# Tuning a nanobody against a DinB-like protein

The surface this nanobody covers is mostly helical, with aromatic and aliphatic side chains lying among acidic and polar ones. It belongs to a DinB-like domain-containing protein from Bacillota, and the sequence shown may be just one domain.

Target: MRRYKQRGIIMKENILFQLDMCWQLYLYHMNDLKEAEALWVFNSSGLQVYKQEEGWCIDWPETESYESGPPSIAWTLWHIIYWWSTALDYNFDKGTLKKEDIPWPGSVEKAKATINFLHDKWVSYLIDLSDADYLSKQYAKWPLSDRNFSDTALWLNGELMKNAAEIGYGRFLYRTCAK

Starting nanobody: QVQLVESGGGLVQPGGSLRLSCAASGSSSILGRTGWYRQAPGKQRELVAHILSVGGTDYADSVKGRFTISRDNAKNTVYLQMNSLKPEDTAVYYCNERRRRYDSSISRIVDVYDSWGQGTQVTVSS

The predicted pose of the binder on its target:
């Protein structure tokens, strides 16, 4: 009788694989992204980043409406910075970061650099956590407060996939609609 | 490449204290796993304590309750506080830092670096 050596699915490695798939899609859509393209909105009511007296500001929606149209790509990039910074702070640091502490970096190139740093830091943490840590609530304080860390990591993979797709779609709209 | 510099070793009486430092330079501010190892004459190098990138710690049974590993990210430095020192703690102490990443081209976790310091002598005289 043959003895089957069954390898279970390693949760950490599958989470990292999915994260990398999302990351490669993000990188693909970010390739050669120009400042004017990133700041473009289909509708003037779309969520945006703005230069003001004391620096950059961002729109934060009170309510969402389809009539506002899609946000700018720059706002989507800021939103990636927001949720990755918040996840790192609340799950692994002091948990004191507020959205007002997270400005638009000022350019596409600075946003890329910030997002690359956040990605590398997050991946480093995912690699170092044990299987028991993934099944624990210890590192799962934001955005999901009553679930284990594996659910939090999977949620954030989904967020990155969503944002990468939004960037790509925004570029299609820009190239066809923004003269 | 990360360069690691240990300091804080020396001669101390039994029951005394020392604090070892491992300062990292030459790479990004993202630190990996840092560990302290020791090697007594004629013995194999052994793990004393480690601190993960996320801050979790673990200790060899022989040092639990006496040694504390900690990290100051602003200074890129890892410390080993050694209290209640015994003659058996006499050794060369080495720090090690291992950082890993995910390599998309082969779908595997790979080392970015696995670096060692030159070591610092700790001598507990009876």
């Amino acid at each position: 009788m043959r003895r089957y050596k069954q390898r279970g699915i390693i949760m950490k490695e599958n989470i990292l694989f999915q994260l990398d798939m999302c990351w490669q899609l993000y990188l693909y859509h970010m390739n050669d992204l120009k400042e004017a393209e990133a700041l473009w909105v289909f509708n003037s009511s779309g969520l945006q980043v703005y230069k003001q007296e004391e620096g950059w500001c961002i729109d934060w929606p009170e309510t969402e409406s389809y009539e506002s149209g899609p946000p700018s790509i720059a706002w989507t990039l800021w939103h990636i910075i927001y949720w990755w910074s918040t996840a790192l702070d609340y799950n692994f640091d002091k948990g004191t970061l507020k959205k007002e502490d997270i400005p638009w970096p000022g350019s596409v190139e600075k946003a890329k650099a910030t997002i690359n740093f956040l990605h590398d830091k997050w991946v480093s943490y995912l690699i170092d956590l044990s299987d028991a840590d993934y099944l624990s609530k210890q590192y799962a304080k934001w955005p999901l407060s009553d679930r284990n860390f594996s659910d939090t990591a999977l949620w954030l993979n989904g967020e990155l996939m969503k944002n990468a797709a939004e960037i790509g779609y925004g570029r299609f709209l820009y190239r066809t609609c923004a003269k | 490449q990360v360069q690691l510099v240990e300091s804080g070793g020396g001669l101390v009486q039994p029951g005394g204290s020392l604090r070892l430092s491992c300062a990292a330079s030459g790479s990004s501010s993202i630190l990996g796993r840092t560990g302290w190892y020791r090697q007594a004459p004629g013995k194999q190098r052994e793990l004393v304590a480690h601190i993960l990138s996320v801050g979790g710690t673990d200790y060899a049974d022989s040092v639990k309750g006496r040694f504390t590993i900690s990290r100051d990210n602003a200074k890129n430095t890892v410390y080993l506080q050694m209290n209640s020192l015994k003659p058996e703690d006499t050794a060369v102490y080495y720090c090690n830092e291992r950082r890993r990443r995910y390599d998309s081209s082969i779908s595997r976790i790979v080392d970015v670096y696995d670096s060692w310091g030159q070591g610092t002598q700790v001598t507990v005289s009876s």

Numbering runs sequentially along each chain and follows no antibody scheme. Every structure and binding outcome here is predicted, not measured.

Initially, the binder's CDR2 sits against target F92, Y125, D128 and L129, while CDR3 reaches target L16, D20, Q24, I127 and D128. Each mutant is built on and compared with the best design so far, the incumbent.

## 1. Positions 53 and 56

Predicted binding after S to A at position 53 and G to S at position 56 improves, and both mutations are kept. In CDR2, A53 gives up serine's side-chain hydrogen bond to target D128, retains the backbone one and now touches target S124. Position 56 has no steady contact either way. The pose also shifts, bringing binder L31 and R99 onto target D120, so the benefit may lie in the new seating.

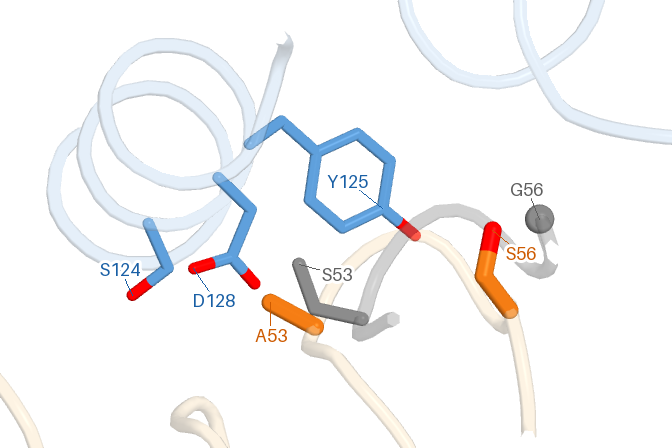
S to A at 53 and G to S at 56 near target S124, Y125 and D128, with old side chains gray, new ones orange and target residues blue. Each close-up shows one of several predicted models, with close polar atoms joined by dashes; the text counts only contacts that most of the models share.

## 2. Positions 31 and 100

Carrying L to Y at position 31 and R to E at position 100, the binder is predicted to bind far worse than the incumbent. No reliable pose emerges. Previously, CDR1's L31 lay against target F117, D120 and K121, and CDR3's R100 formed a salt bridge with target D128. Glutamate could repel that aspartate, and tyrosine may be too bulky.

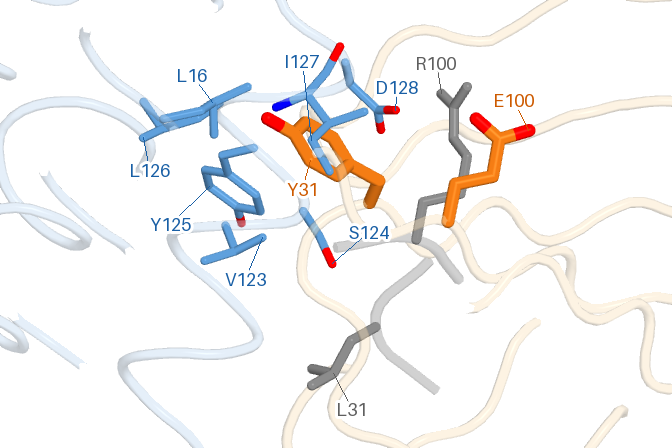
L to Y at 31 and R to E at 100, laid onto the earlier pose near target S124, I127 and D128.

## 3. Positions 29 and 101

With S to I at position 29 and R to I at position 101, modelled binding surpasses the incumbent's, so both carry forward. Position 29 leaves target F117, and neighbouring binder I30 takes over, a sensible partner for an aromatic ring. Position 101 only grazes target V123 and I127, before and after. A few other contacts disappear, so the gain has no clear explanation.

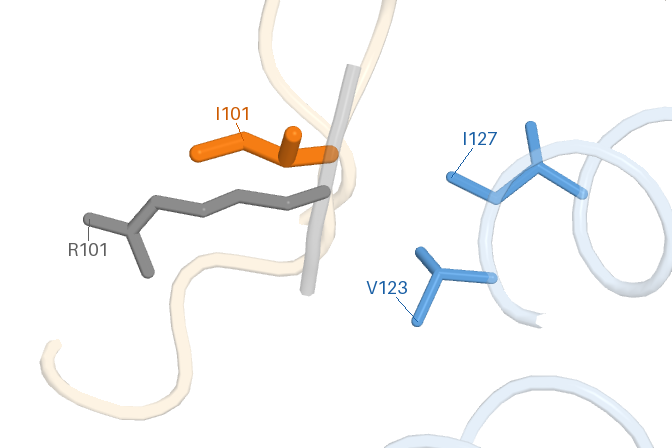
R to I at 101 beside target V123 and I127.

## 4. Positions 28 and 54

Computed binding improves after S to N at position 28 and V to P at position 54, making this the incumbent. N28 merely brushes target F117. Proline cannot donate valine's backbone hydrogen bond to target D128, but it adds target L129 to the contacts with F92, Y125 and D128. Its ring may suit this largely hydrophobic patch. Binder R33 also gains a salt bridge to D128.

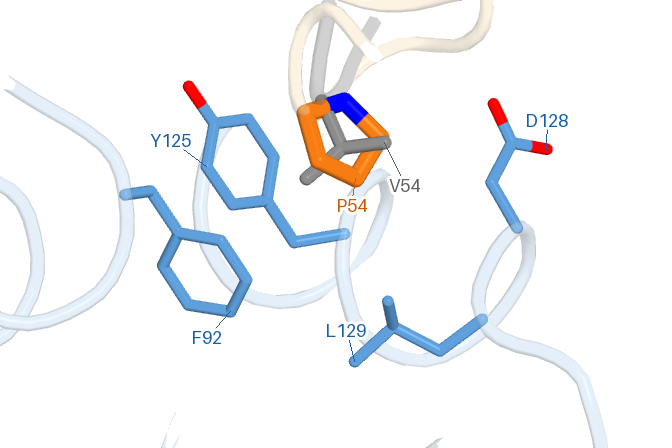
V to P at 54 among target F92, Y125, D128 and L129.

## 5. Positions 32, 102 and 106

Carrying G to S at position 32, Y to W at position 102 and I to T at position 106, the binder is expected to bind better, and all three stay. Tyrosine covered target L16 and F17, and the larger tryptophan also reaches E13 and D20. Binder S104 regains a hydrogen bond to target Q24. Position 32 still skims target D128 and position 106 has no steady contact, making tryptophan the likeliest contributor, though it is not tested alone.

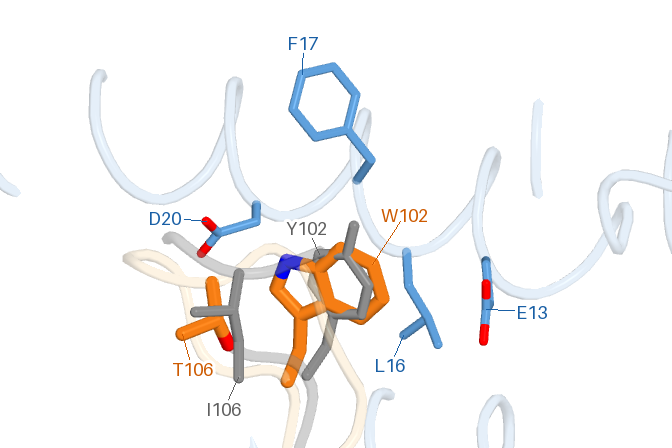
Y to W at 102 and I to T at 106, with target E13, L16, F17 and D20.

## 6. Positions 32 and 104

With S to L at position 32 and S to R at position 104, predicted binding trails the incumbent's. R104 trades serine's hydrogen bonds to target D20 and Q24 for packing and a salt bridge to D20. L32 loses its light touch on target D128, and binder R33 loses its bridge there. The new charge pair apparently does not cover these losses.

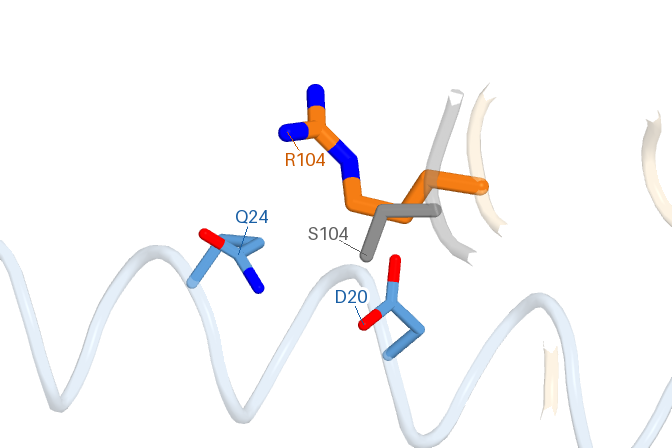
S to R at 104 beside target D20 and Q24.

## 7. Positions 32 and 99

Modelled binding deteriorates sharply after S to K at position 32 and R to Q at position 99. Neither new side chain holds a steady contact. Neutral glutamine cannot replace arginine's salt bridge to target D120, and binder L31 also slips off D120. The missing charge plausibly matters, although K32 may share the blame.

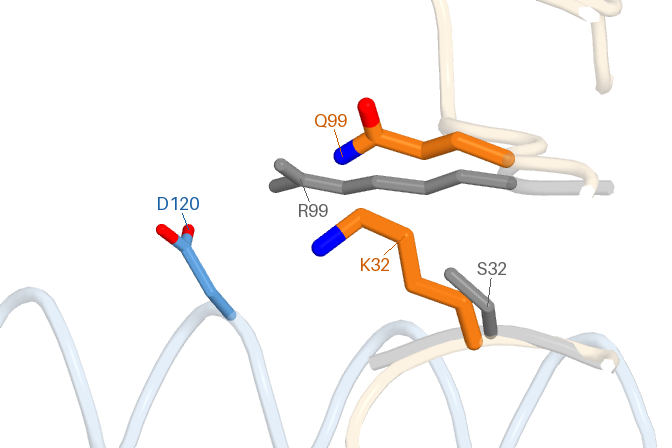
R to Q at 99 and S to K at 32, with target D120.

## 8. Positions 33 and 54

Carrying R to F at position 33 and P to V at position 54, the binder is predicted to bind worse. Phenylalanine offers target D128 no polar partner, and the salt bridge goes. Valine recovers its backbone hydrogen bond to D128 but lets go of target L129. Either loss could be responsible.

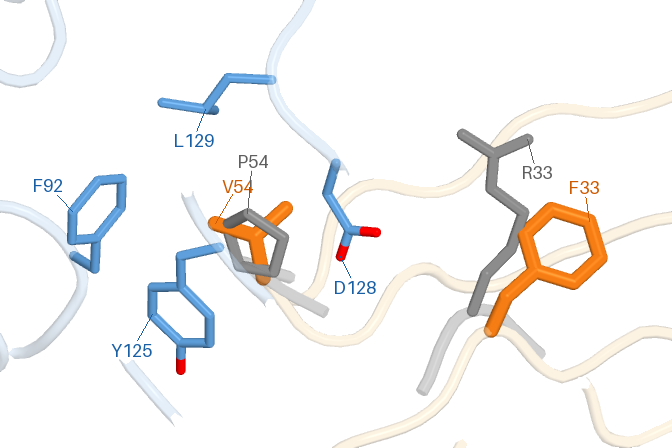
P to V at 54 and R to F at 33, with target F92, Y125, D128 and L129.

## 9. Positions 52 and 53

With L to N at position 52 and A to F at position 53, computed binding falls behind the incumbent's. N52 adds a hydrogen bond to target D128. F53 reaches target F92, L129 and Y139 but loses alanine's backbone bond to D128. Binder P54 leaves target Y125, and binder L31 loses its backbone bond to target S124, suggesting that the large ring displaces its neighbours.

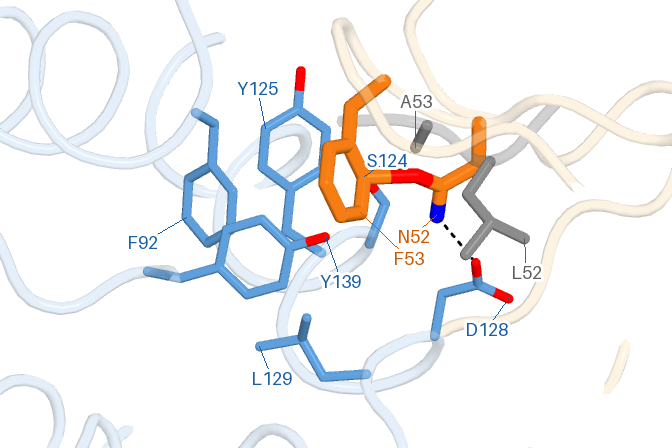
A to F at 53 and L to N at 52 near target F92, Y125, D128 and Y139, with the old binder laid onto the new pose.

## 10. Positions 99 and 100

Predicted binding deteriorates after R to A at position 99 and R to K at position 100. The salt bridges to target D120 and D128 both vanish. Lysine still lies against target I127, but its positive charge does not preserve the bridge, perhaps because arginine's reach and geometry are needed.

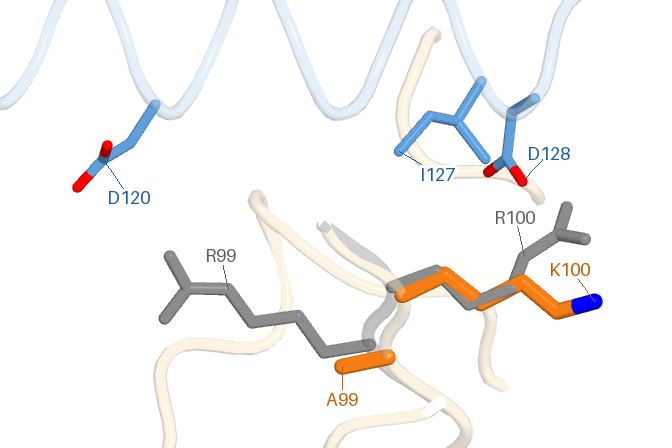
R to K at 100 and R to A at 99, with target D120, I127 and D128.

## 11. Positions 53 and 104

Carrying A to W at position 53 and S to L at position 104, the binder is expected to bind worse. Like phenylalanine, W53 reaches target Y139 while losing the backbone bond to target D128, and binder P54 comes off target F92 and Y125. Crowding again seems likely. L104 touches target D20 but cannot reproduce serine's hydrogen bonds.

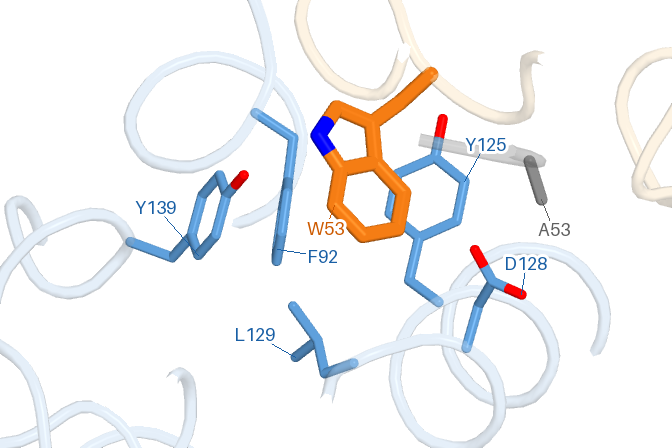
A to W at 53 near target F92, Y125 and Y139, with the old binder laid onto the new pose.

## 12. Positions 33 and 104

With R to Q at position 33 and S to G at position 104, modelled binding resembles the incumbent's, and neither mutation is adopted. Q33 replaces the salt bridge to target D128 with a hydrogen bond, so a neutral polar partner seems adequate. G104 only brushes target D20, suggesting that serine's hydrogen bonds are dispensable and that bulk may have troubled the earlier substitutions there.

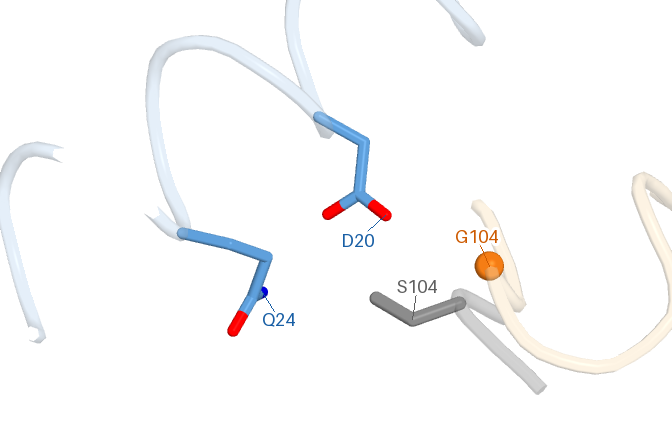
S to G at 104 beside target D20 and Q24.

## 13. Positions 31 and 109

Computed binding drops steeply after L to K at position 31 and I to L at position 109. K31 loses leucine's contacts with target D120, K121 and S124, possibly repelled by K121. In CDR3, L109 keeps target L16 and I127 and adds K12 and E13, but the pose shifts and binder R33 parts from target D128.

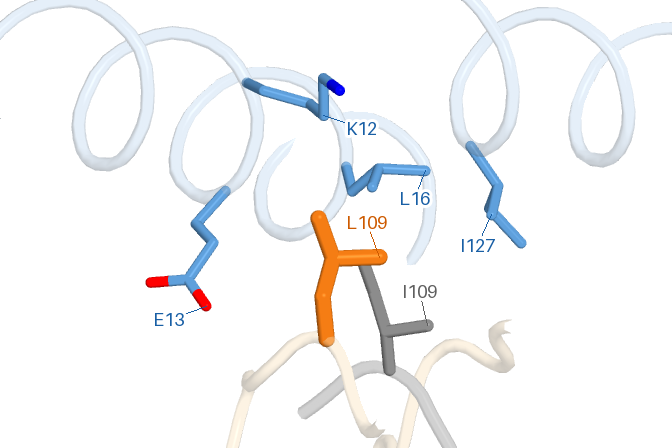
I to L at 109 among target K12, E13, L16 and I127.

## 14. Positions 28 and 100

Carrying N to D at position 28 and R to W at position 100, the binder is predicted to bind worse. Position 28 still just grazes target F117. Tryptophan keeps the contact with target I127 but forfeits the salt bridge to D128, which suggests that hydrophobic contact alone is insufficient here.

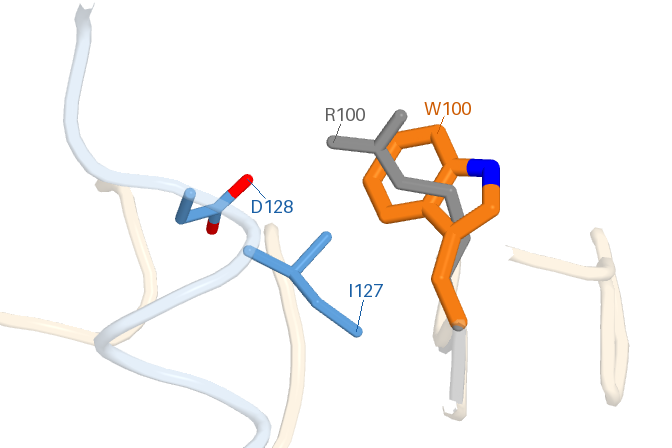
R to W at 100 beside target I127 and D128.

## 15. Positions 30 and 56

With I to L at position 30 and S to A at position 56, expected binding is about level with the incumbent's, which stays. Isoleucine rested against target F117 and K121, whereas leucine only skims F117 and Y125. Position 56 brushes target Y139 either way. These conservative swaps appear tolerated.

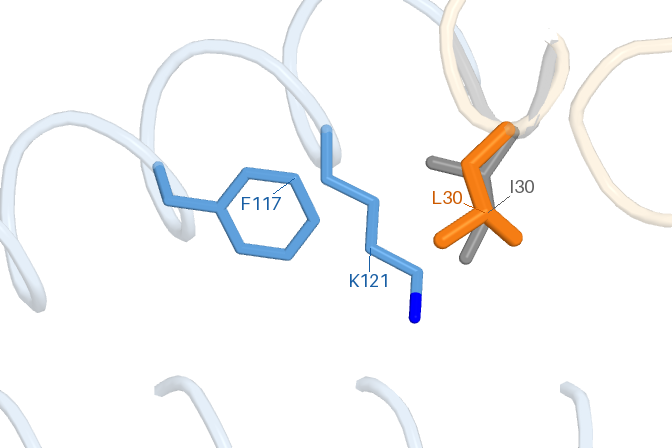
I to L at 30 beside target F117 and K121.

## 16. Positions 30 and 102

Predicted binding deteriorates after I to T at position 30 and W to R at position 102. Threonine loosens the contact with target F117 and K121. Arginine keeps target L16 and F17 and bridges to D20, but loses E13, while binder I109 leaves L16. Both mutations reduce hydrophobic surface, which may outweigh the added salt bridge.

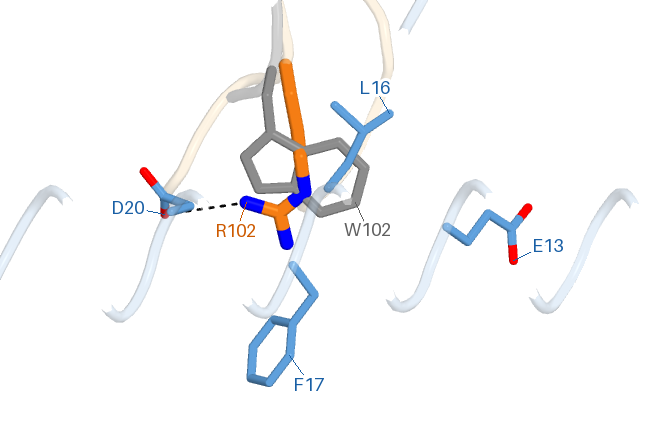
W to R at 102 among target E13, L16, F17 and D20.

## 17. Positions 32 and 101

Carrying S to A at position 32 and I to V at position 101, the binder is modelled to bind like the incumbent, which is retained. A32 loses a faint contact with target D128, and V101 skims target I127 as isoleucine did. Both positions look peripheral enough to accept slight trimming.

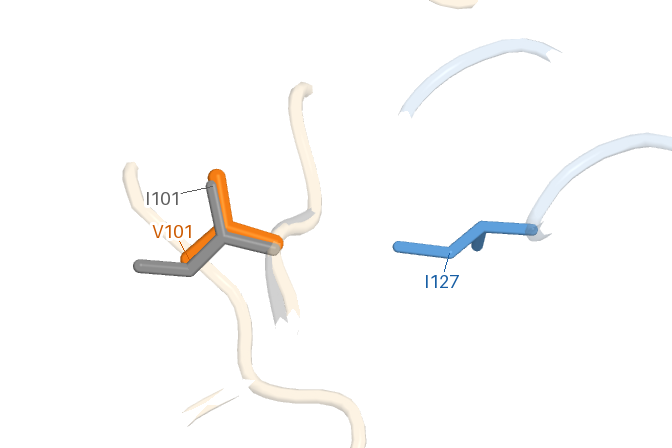
I to V at 101 beside target I127.

## 18. Positions 30, 54 and 104

With I to Q at position 30, P to D at position 54 and S to Q at position 104, computed binding trails the incumbent's by a wide margin. Q30 loses target K121, and Q104 touches target D20 without serine's hydrogen bonds. D54 retains only target Y125, while binder R33 and A53 lose their bonds to target D128. An acid between hydrophobic residues and an aspartate is a plausible culprit, though it is not isolated.

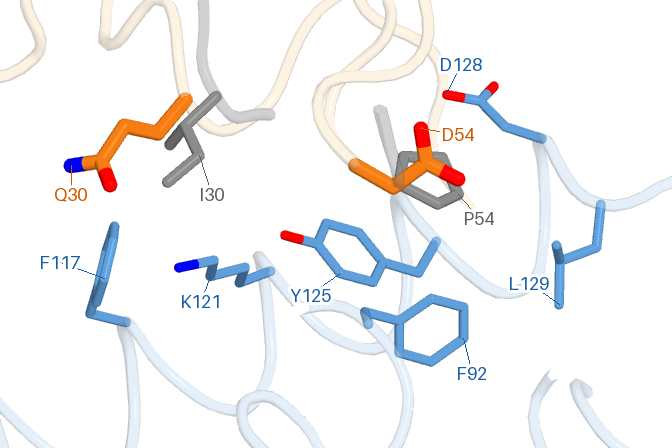
P to D at 54 and I to Q at 30, with target F92, F117, Y125 and D128.

## What the target wants

The best design overall is mutant 5, which accumulates the mutations of mutants 1, 3, 4 and 5. It is predicted to bind far better than the starting nanobody, with a confidently modelled interface.

Final nanobody: QVQLVESGGGLVQPGGSLRLSCAASGSNIILSRTGWYRQAPGKQRELVAHILAPGSTDYADSVKGRFTISRDNAKNTVYLQMNSLKPEDTAVYYCNERRRIWDSSTSRIVDVYDSWGQGTQVTVSS

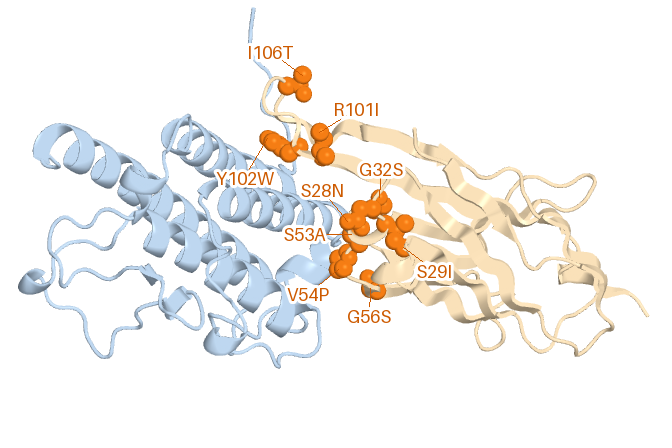
The final complex, with the target pale blue, the binder pale orange and side chains that differ from the start as orange spheres.

Since mutations always come in groups, individual preferences are inferences. The predictions favor surrounding target D128 with binder R100, a polar donor such as R or Q at position 33, and the backbone of a small residue at 53. Binder R99 supplies the partner for target D120.

Around those polar anchors, they favor well-fitted hydrophobic side chains: I or L at binder position 30 near target F117, L31 against target D120 and K121, P54 on target F92, Y125 and L129, W102 over target L16 and F17, and I109 between target L16 and I127. Position 104 does best kept small.

The predictions argue against replacing the arginines at binder positions 99 and 100, putting large aromatics at 53, an acid at 54 or tyrosine or lysine at 31, and enlarging 32 or 104. Extra contacts tend not to help when existing anchors are lost along the way.